# Refining an antibody against riboflavin kinase

The target, riboflavin kinase: MATDMRKKFELSGKVIRGEFVGRKLGYPTINVSGHHDLPYGVYVSIVTTSKGRFRGALHFGPRGTFGGEHPVLEVHLLDFRGDLYDETVCVDVYNRLRDIQAFKDLSALKEQIEKDIEQVALADVPLQ

The starting antibody Fv, numbered sequentially along each chain: VH: EVQLEQSGAELMKPGASVKISCKATGYKITGGDNEWIKQRPGHSLEWIGEILPYYGISYYNEKVKGKVTFTADASSNTAYMQLSSLTSEDSAVYYCARRYGEDYYWGQGTTLTVSS VL: DIELTQSPATLSVTPGDSVSLSCRASQSVDEELHWYQQKSHESPRLLIKYATTSSSGIPSRFSGSGSGTDFTLSINSVETEDFGVYFCQQDFTLIGTFGGGTKLDIK

Modelled complex:
């Protein structure tokens, strides 16, 4: 049986452009603005947008935003193409996949992103 | 509010090494990517590479592999670029830069002159 | 690497003229194209980000257009402070690149 996924947090924010290097590695992200109060890590998520609900590989870490005041919440949406800039989205955050970690090089980072995306794709979450 | 202040001009001999600093104000250096750009006199801008302190990695333009090393120091809020085995081809203005939100901030530049 | 070709290389104008500067990418960079102004002995200043969005504090006479491979920076009614070199930059790929620049000179 697949591991049961549980919603841990609900949050929302306006989409601004993501600065996560994963975009340049072929995994574009949205940056969800605002103050978010959750532990750092990589999470399974579901993002509700005007264009539908999508699985997301959510990355919350110590990348600063405007003024260096808050960590950055960035999400790679699976099976999504298009632009959500300036739209307010809702994010349901599920189980944490892993802690934030360092890597030897970009190849190792890309490989881990691919593993995270595979886990998000297979997660038993209510996509509706 | 975000500012990048680079170290002063350097006059160096061929074969030496130099370390250029880039101190950040209004932002934590470890909270974002730090890029380095080269501009030779009368030439366009050339991207050197960047450090991703968040992941503990740096990556470089292939053209400068082995020439350049990036570091970042959280306690001094300063990024560094070290250039080794200097030649006259390294004479240029070097900029540090960073993306912060939807903006892109540049240091004032550091002039490096390599002359025998 | 994605090559960015800027034209013209030099543009001589009188203050008050309106001008357009071209940047052509060797392959699509979507909207990940940015415009900079560099005056003599200064660092580049970001003018337009993501092809069309003005950076903070940039005069309204500067505007950008285009997507994919063809991009234009427009300066409506050039002022004496606008003379300098203008660069385009793409950061669509891991290795970002800059165009060769367009020098805007007084006629």
């Amino acid at each position: 049986m697949a591991t049961d996924m549980r919603k841990k947090f609900e949050l929302s924010g306006k989409v601004i452009r993501g600065e996560f290097v994963g975009r340049k590695l072929g995994y574009p992200t949205i940056n969800v603005s605002g103050h978010h109060d959750l532990p750092y890590g990589v999470y399974v998520s579901i993002v509700t947008t005007s264009k539908g609900r999508f699985r997301g590989a959510l990355h919350f870490g110590p990348r600063g935003t405007f003024g260096g005041e808050h960590p950055v919440l960035e999400v790679h949406l699976l099976d999504f193409r298009g632009d959500l800039y300036d739209e307010t989205v809702c994010v349901d955050v599920y189980n944490r996949l892993r802690d934030i970690q360092a890597f030897k090089d970009l190849s190792a980072l890309k490989e881990q992103i691919e593993k995270d995306i595979e886990q998000v794709a297979l997660a038993d979450v209510p996509l509706q | 509010e975000v500012q990048l202040e680079q170290s002063g001009a350097e006059l160096m001999k061929p074969g030496a090494s130099v370390k250029i600093s880039c101190k950040a104000t209004g932002y934590k250096i470890t909270g974002g990517d730090n890029e380095w750009i080269k501009q030779r006199p009368g030439h366009s801008l050339e991207w050197i590479g960047e450090i991703l302190p968040y992941y503990g990695i740096s990556y470089y333009n292939e053209k400068v592999k082995g020439k350049v090393t990036f570091t970042a120091d959280a306690s001094s809020n300063t990024a560094y670029m070290q250039l080794s085995s200097l030649t006259s081809e390294d004479s240029a203005v070097y900029y540090c830069a960073r993306r912060y939100g939807e903006d892109y901030y540049w240091g004032q530049g550091t002039t490096l002159t390599v002359s025998s | 690497d994605i090559e960015l070709t800027q034209s013209p290389a030099t543009l001589s104008v009188t203050p008050g003229d309106s001008v357009s500067l071209s940047c052509r990418a060797s392959q699509s960079v979507d909207e990940e194209l940015h415009w900079y102004q560099q005056k003599s002995h200064e660092s580049p200043r970001l003018l337009i980000k993501y092809a069309t969005t003005s950076s903070s504090g940039i005069p309204s006479r500067f505007s950008g257009s285009g997507s994919g491979t063809d991009f234009t920076l427009s300066i409506n009614s050039v002022e004496t402070e606008d003379f300098g070199v203008y660069f385009c930059q793409q950061d669509f790929t891991l290795i970002g690149t800059f165009g060769g620049g367009t020098k805007l000179d007084i006629k």

All structures and binding effects described here come from computational prediction, not from experiments at the bench.

## The light-chain loops and heavy CDR-H1

Problem: What does light E32Y do in CDR-L1?

Solution: It is predicted to stabilize the complex, and this design becomes the incumbent. Light Glu32 forms a salt bridge with target Arg23, whereas tyrosine packs against that arginine, and the backbone of light Phe92 gains a hydrogen bond to it. An aromatic ring may suit arginine's flat, charged end.

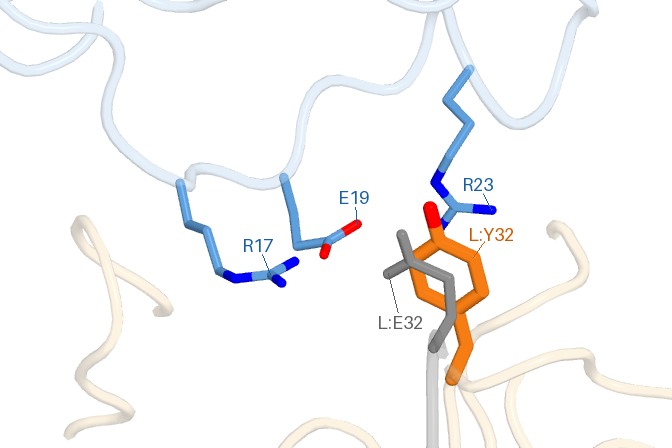
Light E32Y, with the old side chain gray, the new one orange, and target Arg17, Glu19 and Arg23 blue. Throughout, dashed lines are the polar contacts of just the one model drawn; the text counts only contacts that most of the models share.

Problem: How does heavy K28Q fare in CDR-H1?

Solution: It ranks about the same, so the incumbent stays. Neither lysine nor glutamine keeps steady contact with the target, and new contacts from CDR-H3 to target Thr65 and Arg17 bring no clear benefit.

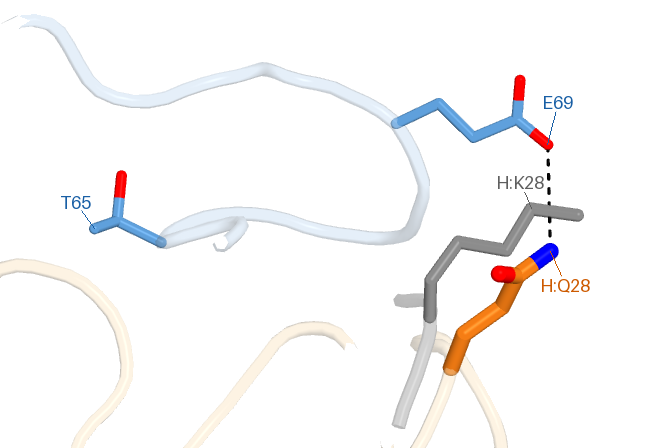
Heavy K28Q with target Thr65 and Glu69.

Problem: What happens with light L94W in CDR-L3?

Solution: The design ranks worse. Light Leu94 rests against target Lys24 and Leu106, and tryptophan also reaches Val21 and Leu25. Heavy Tyr55 meanwhile trades target Phe20 for Val21. The large ring may fit these helical residues awkwardly despite touching more of them.

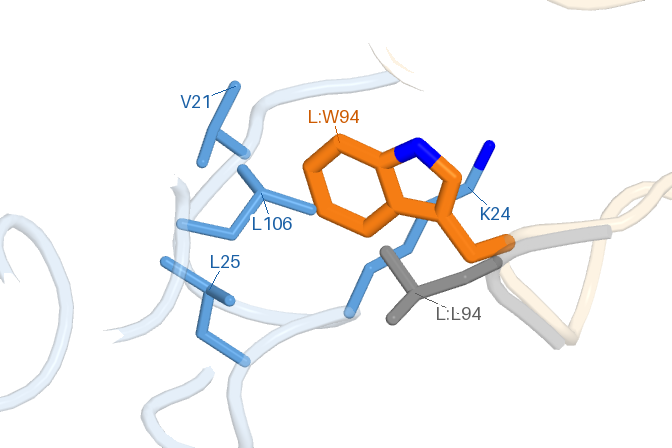
Light L94W with target Val21, Lys24, Leu25 and Leu106.

Problem: What about light L94R at the same position?

Solution: This mutation is predicted to destabilize the complex severely. No reliable binding arrangement emerges, so the new contacts cannot be read. Plausibly, a positive charge is unwelcome where leucine met target Lys24 and the nonpolar Leu106.

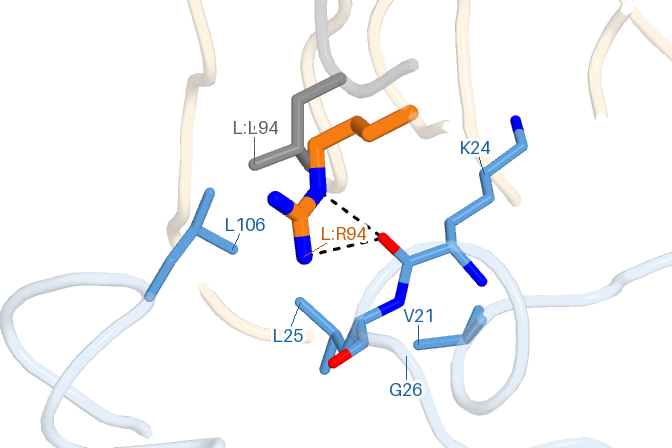
Light L94R with target Val21, Lys24, Leu25 and Leu106.

Problem: How does the neighboring light T93G affect the complex?

Solution: It ranks better and joins the incumbent. Threonine and glycine both only graze target Lys24, so the contacts do not explain the gain. Glycine might let CDR-L3 adopt a more comfortable shape.

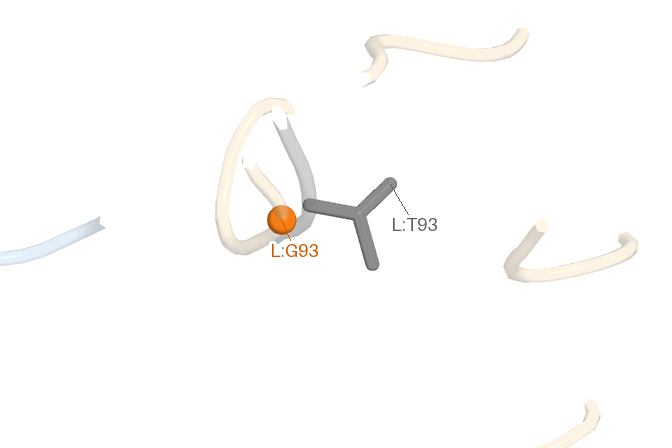
Light T93G, with no target residue near enough to draw.

## The heavy-chain loops

Problem: What does heavy Y100D do in CDR-H3?

Solution: It is predicted to stabilize the complex and is carried forward. Tyrosine leans on target Phe66, while aspartate touches both Thr65 and Phe66 and hydrogen-bonds to the Phe66 backbone. Light Leu94 also picks up target Leu25. A short hydrogen-bond acceptor seems well matched to this target loop.

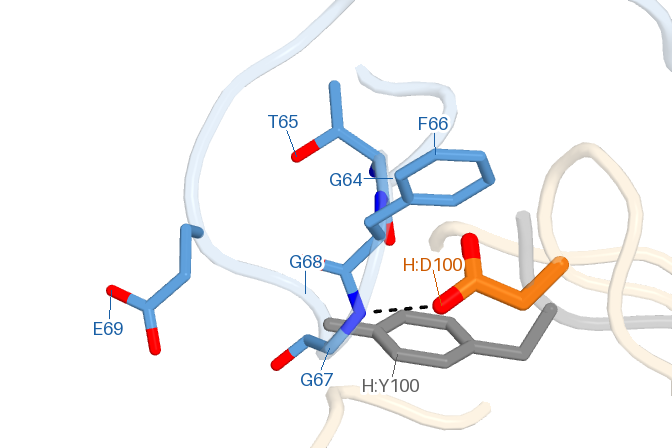
Heavy Y100D with the target loop from Gly64 to Glu69.

Problem: Where does heavy L52V, in CDR-H2, rank?

Solution: It ranks worse than the incumbent. Leucine lies against target Val21, but valine, probably too short, holds no steady contact. Heavy Glu50 gains a salt bridge to target Lys24, while light Glu31 loses one to target Arg17.

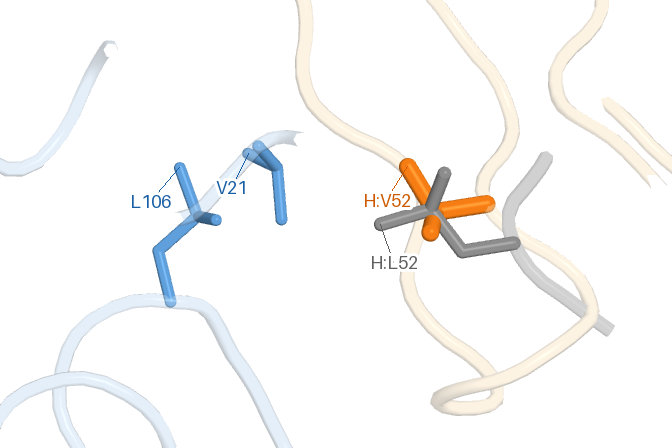
Heavy L52V with target Val21 and Leu106.

Problem: What comes of heavy G31S in CDR-H1?

Solution: The ranking is essentially unchanged, and glycine stays. Both residues hydrogen-bond to target Gly64 backbone to backbone, which requires no side chain. Heavy Asp33 loses its salt bridge to target Arg63 without evident cost.

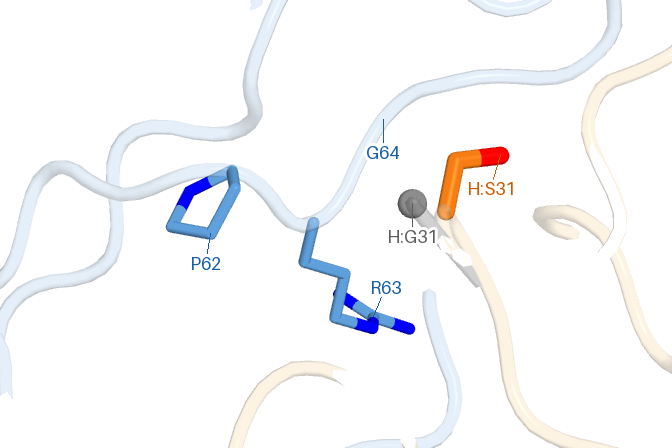
Heavy G31S with target Pro62, Arg63 and Gly64.

Problem: Back in CDR-H2, how does heavy L52D fare?

Solution: The prediction is a destabilized complex. Aspartate exchanges leucine's packing on target Val21 for a salt bridge with Arg63, and heavy Asp100 loses its hydrogen bond to target Phe66. Together with the valine round, this suggests that nonpolar contact with Val21 matters.

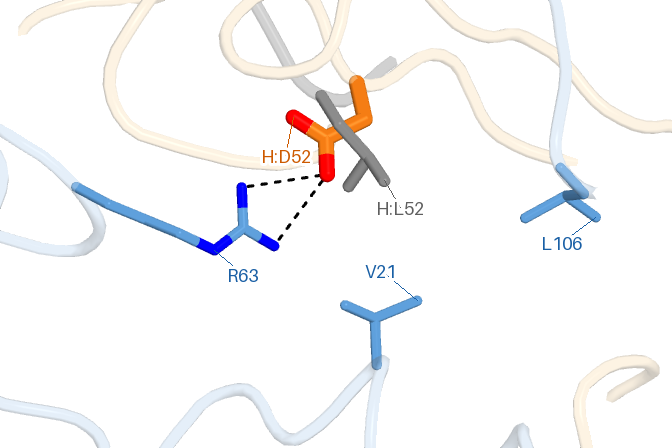
Heavy L52D with target Val21, Arg63 and Leu106.

Problem: What does heavy G31Y change in CDR-H1?

Solution: It ranks about level with the incumbent and is not kept. Tyrosine retains the backbone bond to target Gly64 and adds packing along Pro62, Arg63 and Gly64. Covering this surface apparently earns little.

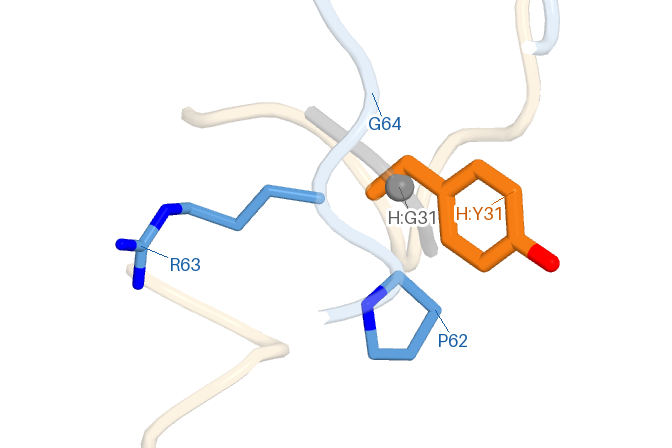
Heavy G31Y with target Pro62, Arg63 and Gly64.

## Around target Arg23 and Phe103

Problem: What is the effect of light Y32K in CDR-L1?

Solution: The design ranks far worse. A ring lying against target Arg23 gives way to a nearby positive charge, which probably repels it. The antibody shifts, and despite some new contacts it loses the heavy Asp33 salt bridge to target Arg63 and the heavy Asp100 hydrogen bond to target Phe66.

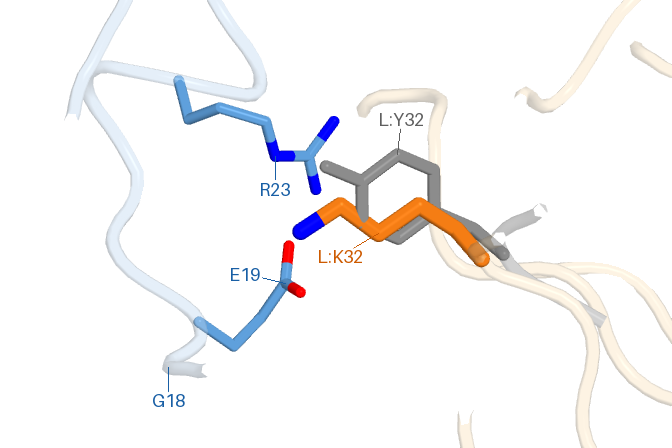
Light Y32K with target Gly18, Glu19 and Arg23.

Problem: How does CDR-H2 respond to heavy Y55K?

Solution: The mutation is predicted to destabilize the complex. Lysine keeps the backbone hydrogen bond to target Phe103 and the contact with Leu109, but packs against Val21 in place of Phe103. Losing the contact between two aromatic residues is a likely cause.

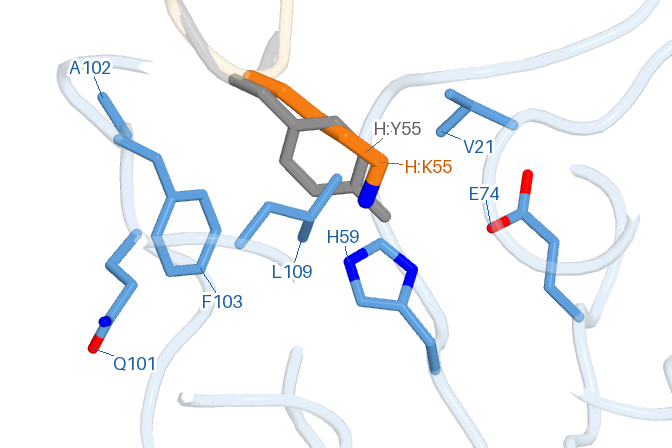
Heavy Y55K with target residues including Val21, Phe103 and Leu109.

Problem: What about heavy G56V, one residue along?

Solution: It ranks far worse. Glycine just brushes target Phe103, while valine presses against Ala102. Heavy Gly26 gains a backbone bond to target Gly67, but target Arg63 loses its salt bridge with heavy Asp33 and its packing with heavy Tyr54. A branched side chain may distort this part of CDR-H2.

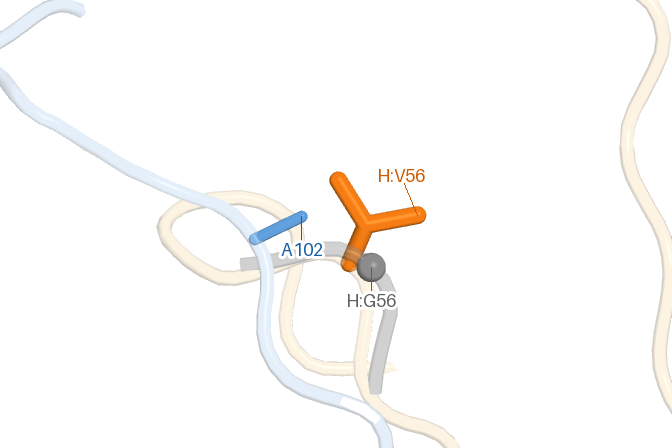
Heavy G56V with target Ala102.

Problem: Where does light Y32D, in CDR-L1, leave the design?

Solution: It is predicted to destabilize the complex. Aspartate replaces packing on target Arg23 with a salt bridge, as the original glutamate had. Light Glu31 loses its bridge to target Arg17, and light Leu94 lets go of target Leu25. Again, this site appears to prefer a ring to an opposite charge.

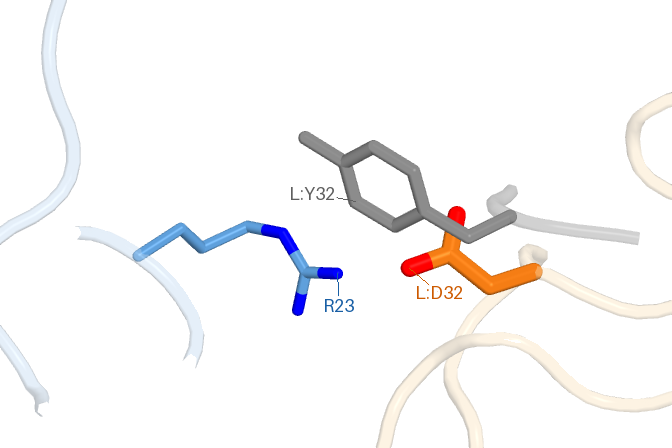
Light Y32D with target Arg23.

Problem: What does light L94F do in CDR-L3?

Solution: Phenylalanine ranks worse. It keeps leucine's contacts with target Lys24, Leu25 and Leu106 and adds Val21, so lost packing is not the explanation. As with tryptophan, shape may count for more than reach.

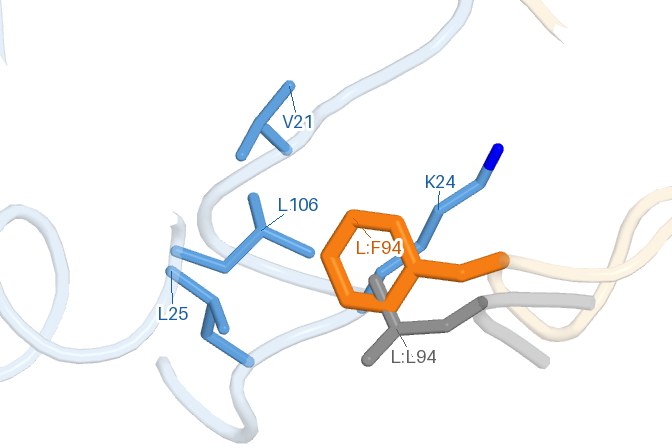
Light L94F with target Val21, Lys24, Leu25 and Leu106.

## CDR-H3 near target Arg17

Problem: How does heavy G101V fare?

Solution: Predicted stability is about the same, and the incumbent stands. Glycine skims target Arg17 and Gly18, whereas valine meets target Ile16, Asn31, Gly64, Thr65 and Val72 and forms a backbone bond with Gly64. Heavy Glu102 moves its packing from target Arg17 to Ile16. The contacts leave it unclear why the extra packing brings no gain.

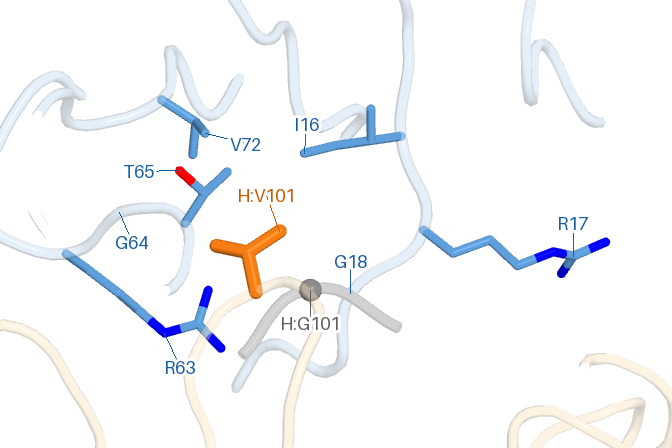
Heavy G101V with target residues including Ile16, Gly64, Thr65 and Val72.

Problem: What happens next door with heavy E102T?

Solution: This round also ranks about the same, so glutamate stays. Threonine preserves the packing against target Arg17 but gives up both packing and a hydrogen bond with target Tyr85, which suggests that those contacts are dispensable.

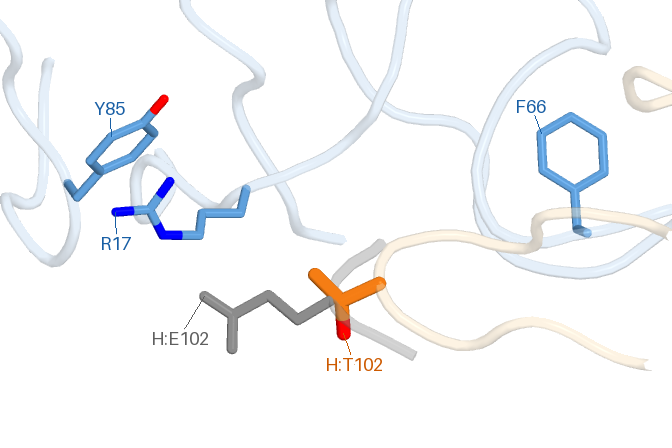
Heavy E102T with target Arg17, Phe66 and Tyr85.

## The whole interface

The best design combines light E32Y/T93G with heavy Y100D. It ranks far better than the start, though its predicted interface carries only moderate confidence.

Its sequence: VH: EVQLEQSGAELMKPGASVKISCKATGYKITGGDNEWIKQRPGHSLEWIGEILPYYGISYYNEKVKGKVTFTADASSNTAYMQLSSLTSEDSAVYYCARRDGEDYYWGQGTTLTVSS VL: DIELTQSPATLSVTPGDSVSLSCRASQSVDEYLHWYQQKSHESPRLLIKYATTSSSGIPSRFSGSGSGTDFTLSINSVETEDFGVYFCQQDFGLIGTFGGGTKLDIK

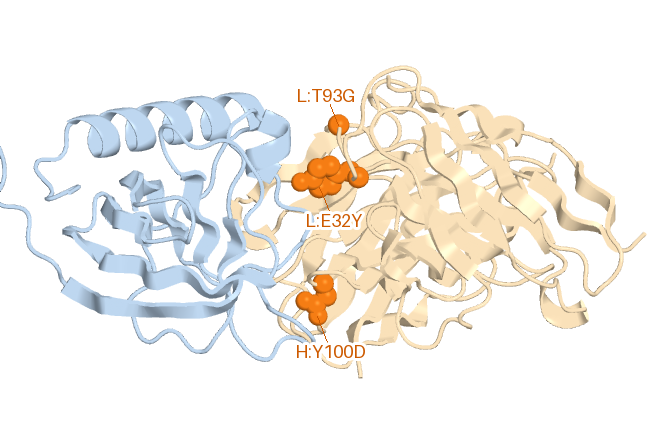
The final complex, with the target pale blue, the antibody pale orange and the mutated side chains as orange spheres.

On the light chain, the predictions favor an aromatic ring at position 32 against target Arg23, glycine at 93, and leucine at 94 against target Lys24, Leu25 and Leu106. On the heavy chain, they favor Leu52 reaching target Val21, aromatic Tyr55 against target Phe103, glycine at 56, and a short acceptor, Asp100, at the backbone of target Phe66. Heavy positions 28, 31, 101 and 102 tolerate the mutations tried without benefiting.

The predictions argue against charge at light 32, especially positive charge, and against arginine or aromatic bulk at light 94. They also disfavor shorter side chains at heavy 52, lysine at heavy 55 and valine at heavy 56. For this target, an extra contact or salt bridge is not enough by itself to improve predicted binding.